Designing a minibinder for Bacillus holo-[acyl-carrier-protein] synthase

The site on holo-[acyl-carrier-protein] synthase from Bacillus posed a problem of mixed chemistry. It was built largely of β-strands, with hydrophobic side chains lying among polar and charged ones. A binder had to cover the nonpolar patches without stranding a charge or leaving a buried backbone group unpaired.

The target sequence was: MGIDIQSINEIESSIEKHGLKFLNKIFTSEEIAYCSNKHKPSQHFAARFSAKEAFLKALGTGIGSGFCLKDVVVLNKDSGEPYLTYCNQVNRVVIEKKLKAFVSLSHSLEYSIAQVILEHDLT

The starting minibinder, of 86 residues, was: SRRRRKRLLEQLLELFGRLSPGRLRRFARRASRRPGYFVEFRERDDGSFSVTVFLQYVARSRAGARRLQIRFLLIMIRIARRILSQ

All structures and all gains, losses and neutral outcomes described here were computed, not measured.

The binder's second strand paired with the target strand running from M1 to S7, and the loop that followed met target L118 to H120. Its first and third helices lay against neighbouring target strands. Each trial made one or more replacements in the baseline, the best design so far. Replacements always refer to the binder, and the residues it contacted belong to the target.

The first trial was E40K+F49I+R62Y. Binder E40 had formed a salt bridge with target K57, F49 had rested on I5 and Y111, and R62 had touched F102 and hydrogen-bonded to E119. The combination was predicted to weaken binding greatly. K40 now faced a like charge, I49 kept its backbone bonds to S7 but lost the packing, and Y62 retained only the F102 contact. Repulsion and lost nonpolar cover were both plausible causes.

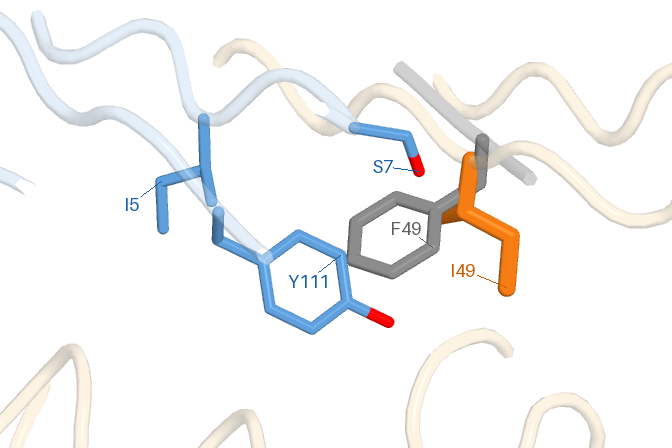
F49I is shown with target I5, S7 and Y111, with the old side chain in gray, the new one in orange and target residues in blue. These views use one predicted model apiece and draw its polar contacts as dashes; a bond that most other predictions lack is treated as absent in the text.

The second trial, A59S+Q69F+F72E, altered the loop and third helix. Binder A59 had paired its backbone with target L118 and H120, Q69 had lain against Q115 and I117, and F72 had covered M1 and I3. Affinity was expected to fall sharply, and the variant could not be placed reliably on the target. A carboxylate on a hydrophobic patch may have been costly, although no replacement was tested alone.

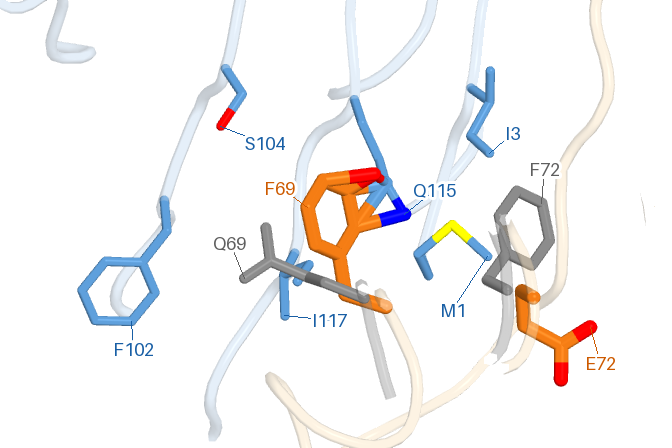
Q69F and F72E are shown with target M1, I3, Q115 and I117.

Next came Y57I, at a loop residue that had made a backbone hydrogen bond with target M1. It was predicted to be severely damaging. I57 touched M1 without that bond, and binder Q56 and V58 lost contact with target G60 and L99, respectively. The β-branched side chain may have reshaped the loop.

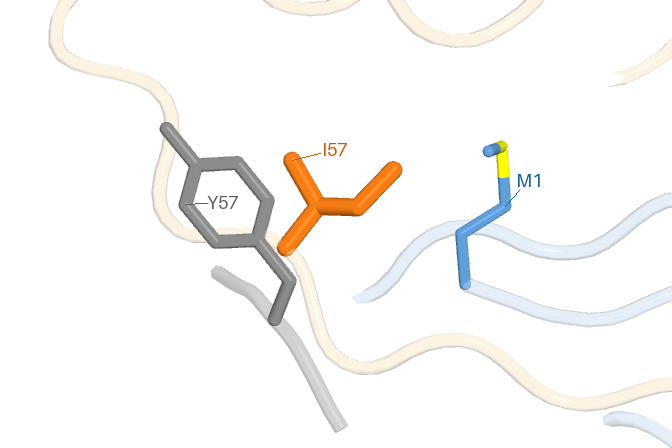
Y57I is shown beside target M1, with the old binder laid onto the new pose.

The fourth trial introduced L12K+Q56K+Q69R. Binder L12 had sat against target I5 and I113, Q56 against G60, and Q69 against Q115 and I117. A large loss of binding was predicted, and no dependable binding arrangement emerged. The positive charges at 12 and 69 would have approached isoleucines, which could not compensate them for shedding water.

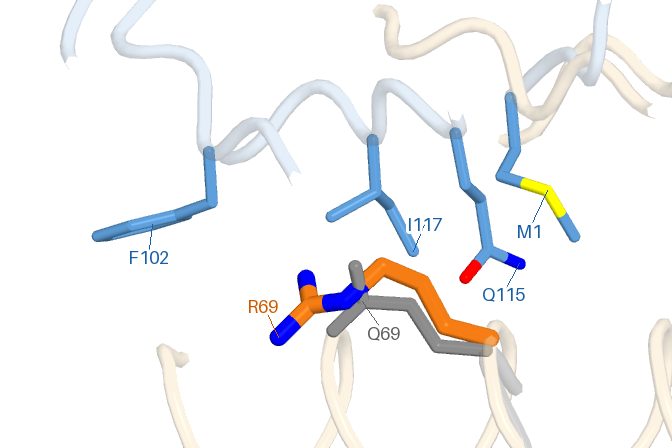
Q69R is shown near target M1, F102, Q115 and I117, with the variant laid onto the earlier design's pose.

L12V+V58A+A65F changed the sizes of nonpolar side chains. Binder L12 had contacted target I5 and I113, V58 had nestled among L99, L118, E119 and H120, and A65 had faced I117. This set was expected to reduce affinity greatly, and its position on the target was uncertain. The smaller residues may have left gaps, or the phenylalanine may have crowded a close approach.

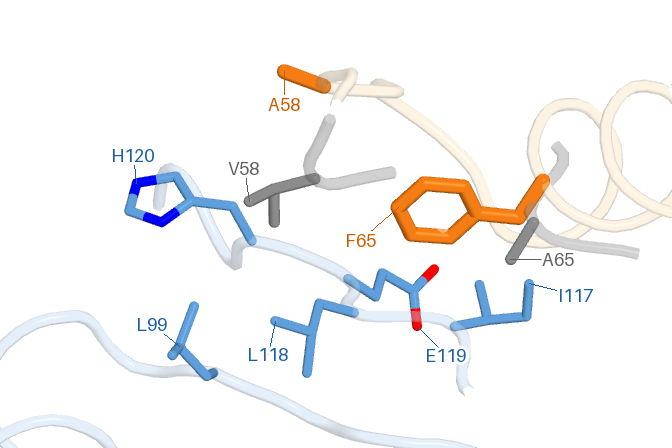
V58A and A65F are shown with target L99 and I117 to H120.

The sixth trial, F72A, removed the ring that had covered target M1 and I3. It was predicted to weaken binding drastically, leaving no convincing model of the complex. In this baseline, the ring apparently supplied packing that the surrounding residues could not make up.

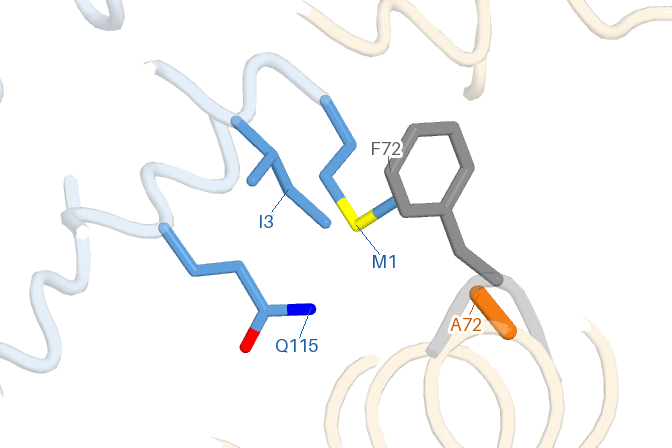
F72A is shown with target M1, I3 and Q115.

K6Q+V51I+Q69M followed. Binder K6 had only grazed target L105 and S106, V51 had paired with and leaned on I5, and Q69 had contacted Q115 and I117. The combination was predicted to strengthen binding and became the baseline. Binder Q6 formed a hydrogen bond to the L105 backbone, while I51 and M69 kept their predecessors' contacts. The new bond may have helped, as may the added nonpolar surface beside the target's isoleucines, but their contributions could not be separated.

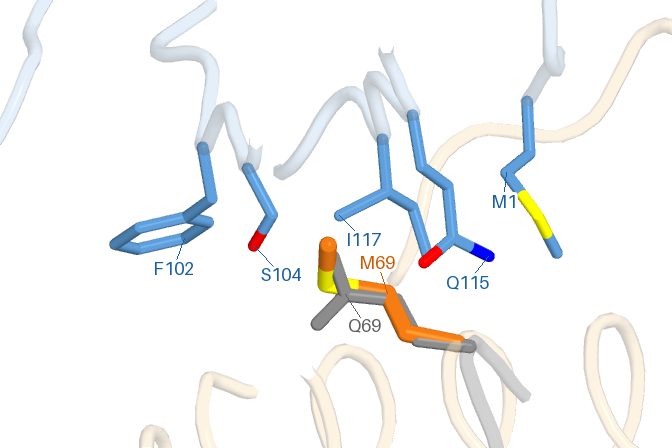
Q69M is shown with target M1, F102, Q115 and I117.

The eighth trial was G17A+S50N+Y57V. Binder S50 had touched target Q6, whereas G17 now lay only loosely near E110 and Y111, and Y57 near M1 and L118. Affinity was expected to decrease. N50 added hydrogen bonds to D4 and the I5 backbone, V57 paired with M1, and A17 remained peripheral. These gains did not explain the result. As with Y57I, however, binder V58 lost target L99, again suggesting that a β-branched residue at 57 disturbed the loop.

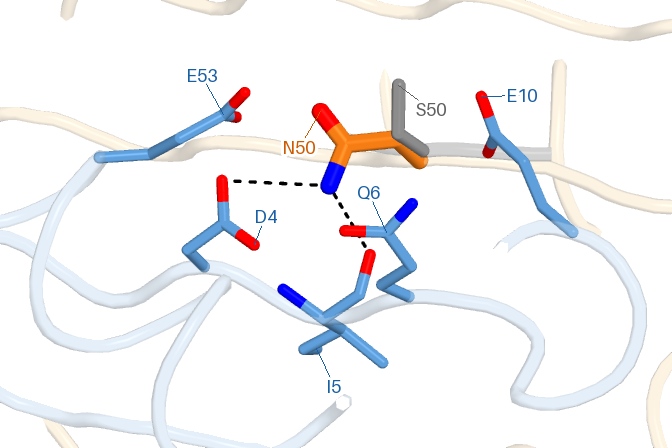
S50N is shown with target D4, I5 and Q6.

R62T replaced an arginine that had touched target F102 and bonded to E119 while lying close to the positive K100. It was predicted to be advantageous and was carried forward. T62 preserved the F102 contact and the backbone hydrogen bond, and added a side-chain hydrogen bond to E119. Tyrosine had also removed the charge in the first trial but had made no bond to E119. Threonine therefore seemed to combine relief from repulsion with a well-placed hydroxyl.

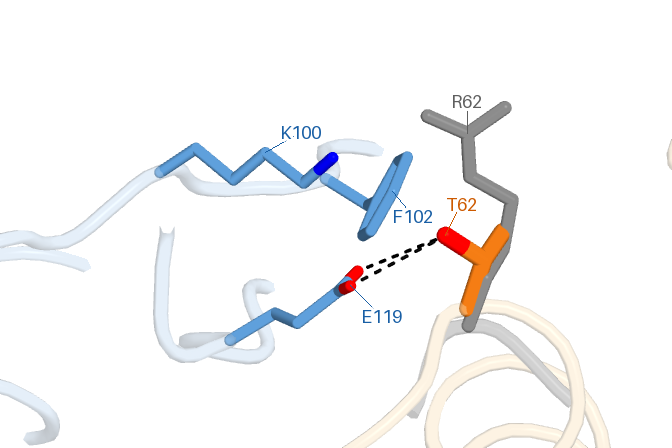
R62T is shown with target K100, F102 and E119.

The tenth trial combined Q56E+A65I+F72M. Binder Q56 had by now hydrogen-bonded to the backbone of target K57, A65 had faced F102 and I117, and F72 had covered M1 and I3. The set was predicted to be highly damaging. E56 made no lasting contact, probably because a carboxylate cannot donate a hydrogen bond to a backbone carbonyl. M72 kept the ring's partners and I65 reached E119, but binder I51 and V58 lost I5 and L99, respectively. Extra bulk at 65 may have shifted the binder.

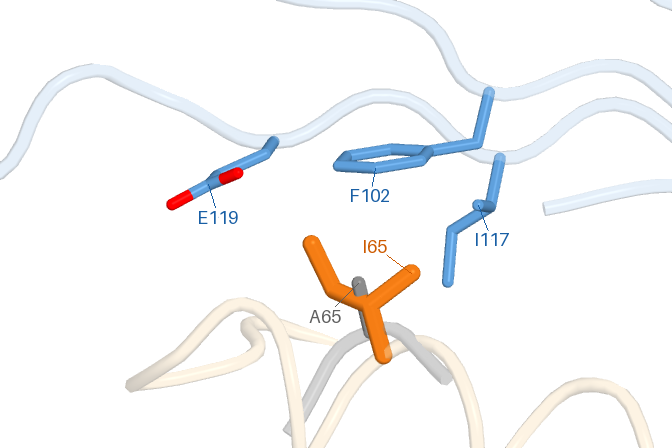
A65I is shown with target F102, I117 and E119.

E40N neutralized the residue that had formed the salt bridge with target K57. It was predicted to be tolerated, with little change in binding, and the baseline kept its glutamate. N40 scarcely reached K57. The ion pair evidently contributed little, perhaps because water competed for both charges.

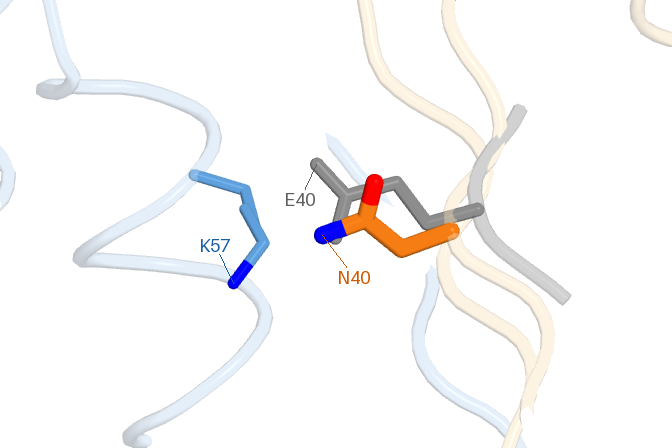
E40N is shown beside target K57.

The twelfth trial, T52Y, changed a strand residue that had hydrogen-bonded to target D4 and lain against D4 and K57. It was expected to reduce affinity. Y52 spread across G2, I3, D4, A54 and K57 and bonded to the A58 backbone, but the hydrogen bond to D4 disappeared. Binder E40 and F54 also lost their packing against K57, and I51 against I5. The ring seemed to gain its contacts at its neighbours' expense.

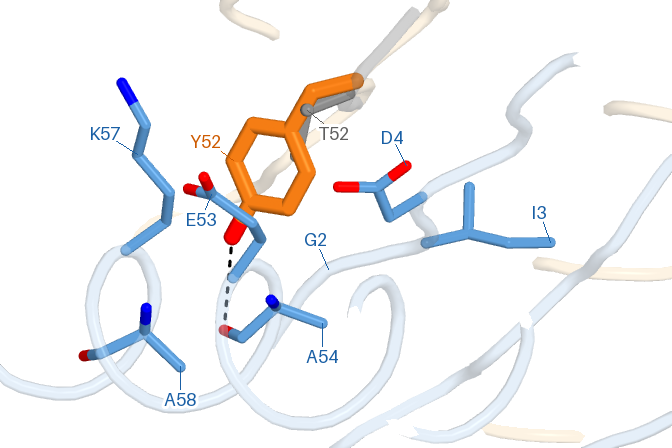
T52Y is shown with target G2, I3, D4, A54, K57 and A58.

L55N+A59Y+M69V came next. Binder L55 had paired with target M1, A59 had paired with L118 and H120 and touched E119, and M69 had contacted Q115 and I117. Weaker binding was predicted. N55 and Y59 preserved the backbone pairing, and both engaged M1 through new contacts. However, V69 lost Q115, and binder T62 lost its hydrogen bonds to E119. The shorter valine or the bulkier tyrosine may have moved the third helix.

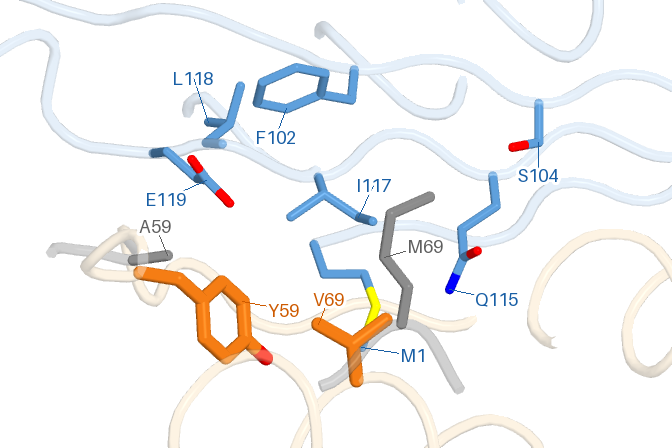
A59Y and M69V are shown with target M1, Q115, I117, L118 and E119.

The fourteenth trial was V58I+R66L+F72A. Binder V58 had sat among target L99, L118, E119 and H120, R66 had lacked a consistent partner, and F72 had covered M1 and I3. The combination was expected to enhance affinity and became the baseline. I58 kept the same neighbours with a larger side chain, L66 settled on F102, and A72 retained contact with M1. F72A alone had been predicted to be very damaging in the starting design, so its effect apparently depended on context. The new packing, or the replacements adopted earlier, may have made the ring dispensable.

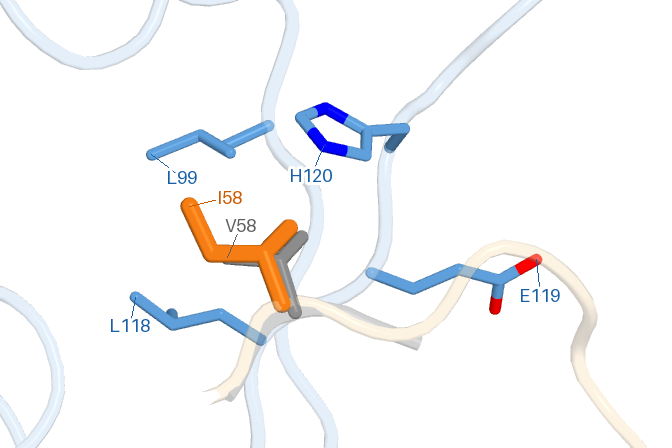
V58I is shown with target L99, L118, E119 and H120.

In F54N+L55F+A72L, the original F54 had rested against target K57, L55 had paired with and packed against M1, and A72 had also touched M1. These replacements were predicted to weaken binding greatly. N54 added a hydrogen bond to the K57 backbone, but F55 lost the packing on M1 and L72 found no new partner. Binder F49 also lost I5, and R2 its salt bridge with E81, suggesting a wider shift of the binder.

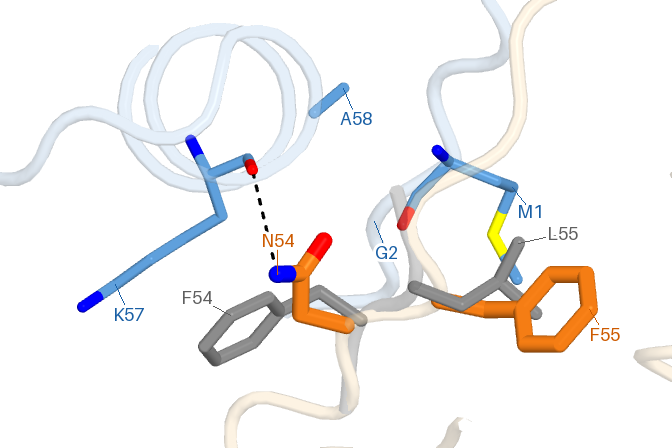
F54N and L55F are shown with target M1, G2, K57 and A58.

The sixteenth trial, L9F, enlarged a first-helix residue that had contacted target S104, L105 and I113. It was predicted to be damaging. F9 additionally reached S106 and Q115, but binder Q6 lost its hydrogen bond to L105, L13 lost S106, and L66 lost F102. The ring probably propped the helices away from the target.

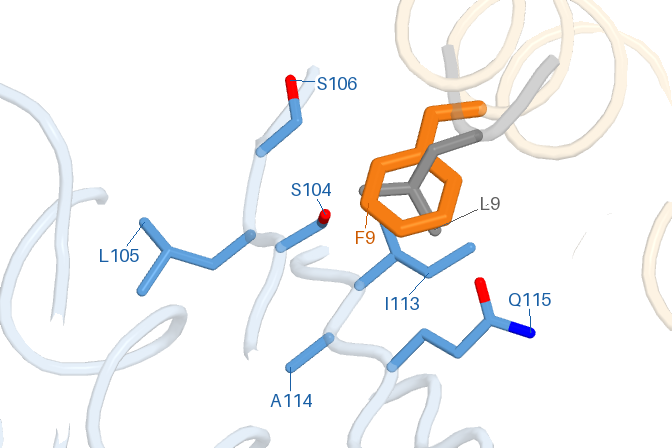
L9F is shown with target S104, L105, S106, I113 and Q115.

The best design overall was thus that of the fourteenth trial, carrying K6Q+V51I+V58I+R62T+R66L+Q69M+F72A. It was predicted to bind far more strongly than the starting design, with a confidently modelled interface.

Its sequence was: SRRRRQRLLEQLLELFGRLSPGRLRRFARRASRRPGYFVEFRERDDGSFSITVFLQYIARSTAGALRLMIRALLIMIRIARRILSQ

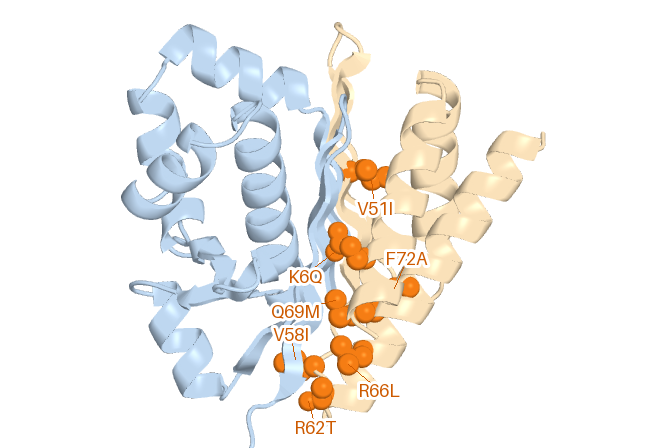
The final complex is shown with the target in pale blue, the binder in pale orange and the side chains that differ from the start as orange spheres.

The predictions favored an interface founded on backbone pairing, from binder 49, 51, 53 and 55 to the target's first strand, and from 59 to target L118 and H120. Around it they favored well-fitted nonpolar side chains: leucines at binder 9, 12 and 13 over target I113, phenylalanine at 49 and isoleucine at 51 against I5, isoleucine at 58 beside L99, and leucine at 66 and methionine at 69 over F102. Neutral hydrogen-bonding residues suited the polar sites, with threonines at 52 and 62 for target D4 and E119, and glutamines at 6 and 56 for the target backbone. Many of these preferences rested on combined replacements or unchanged contacts and remained tentative.

The predictions argued against aromatic rings at binder 9 and 52, β-branched residues at 57 and, less certainly, bulk at 65 and charges facing hydrophobic patches or like charges. The salt bridge from 40 appeared optional, and alanine served at 72 only alongside other replacements. Overall, they favored side chains that added packing or a hydrogen bond while leaving their neighbours' contacts largely intact.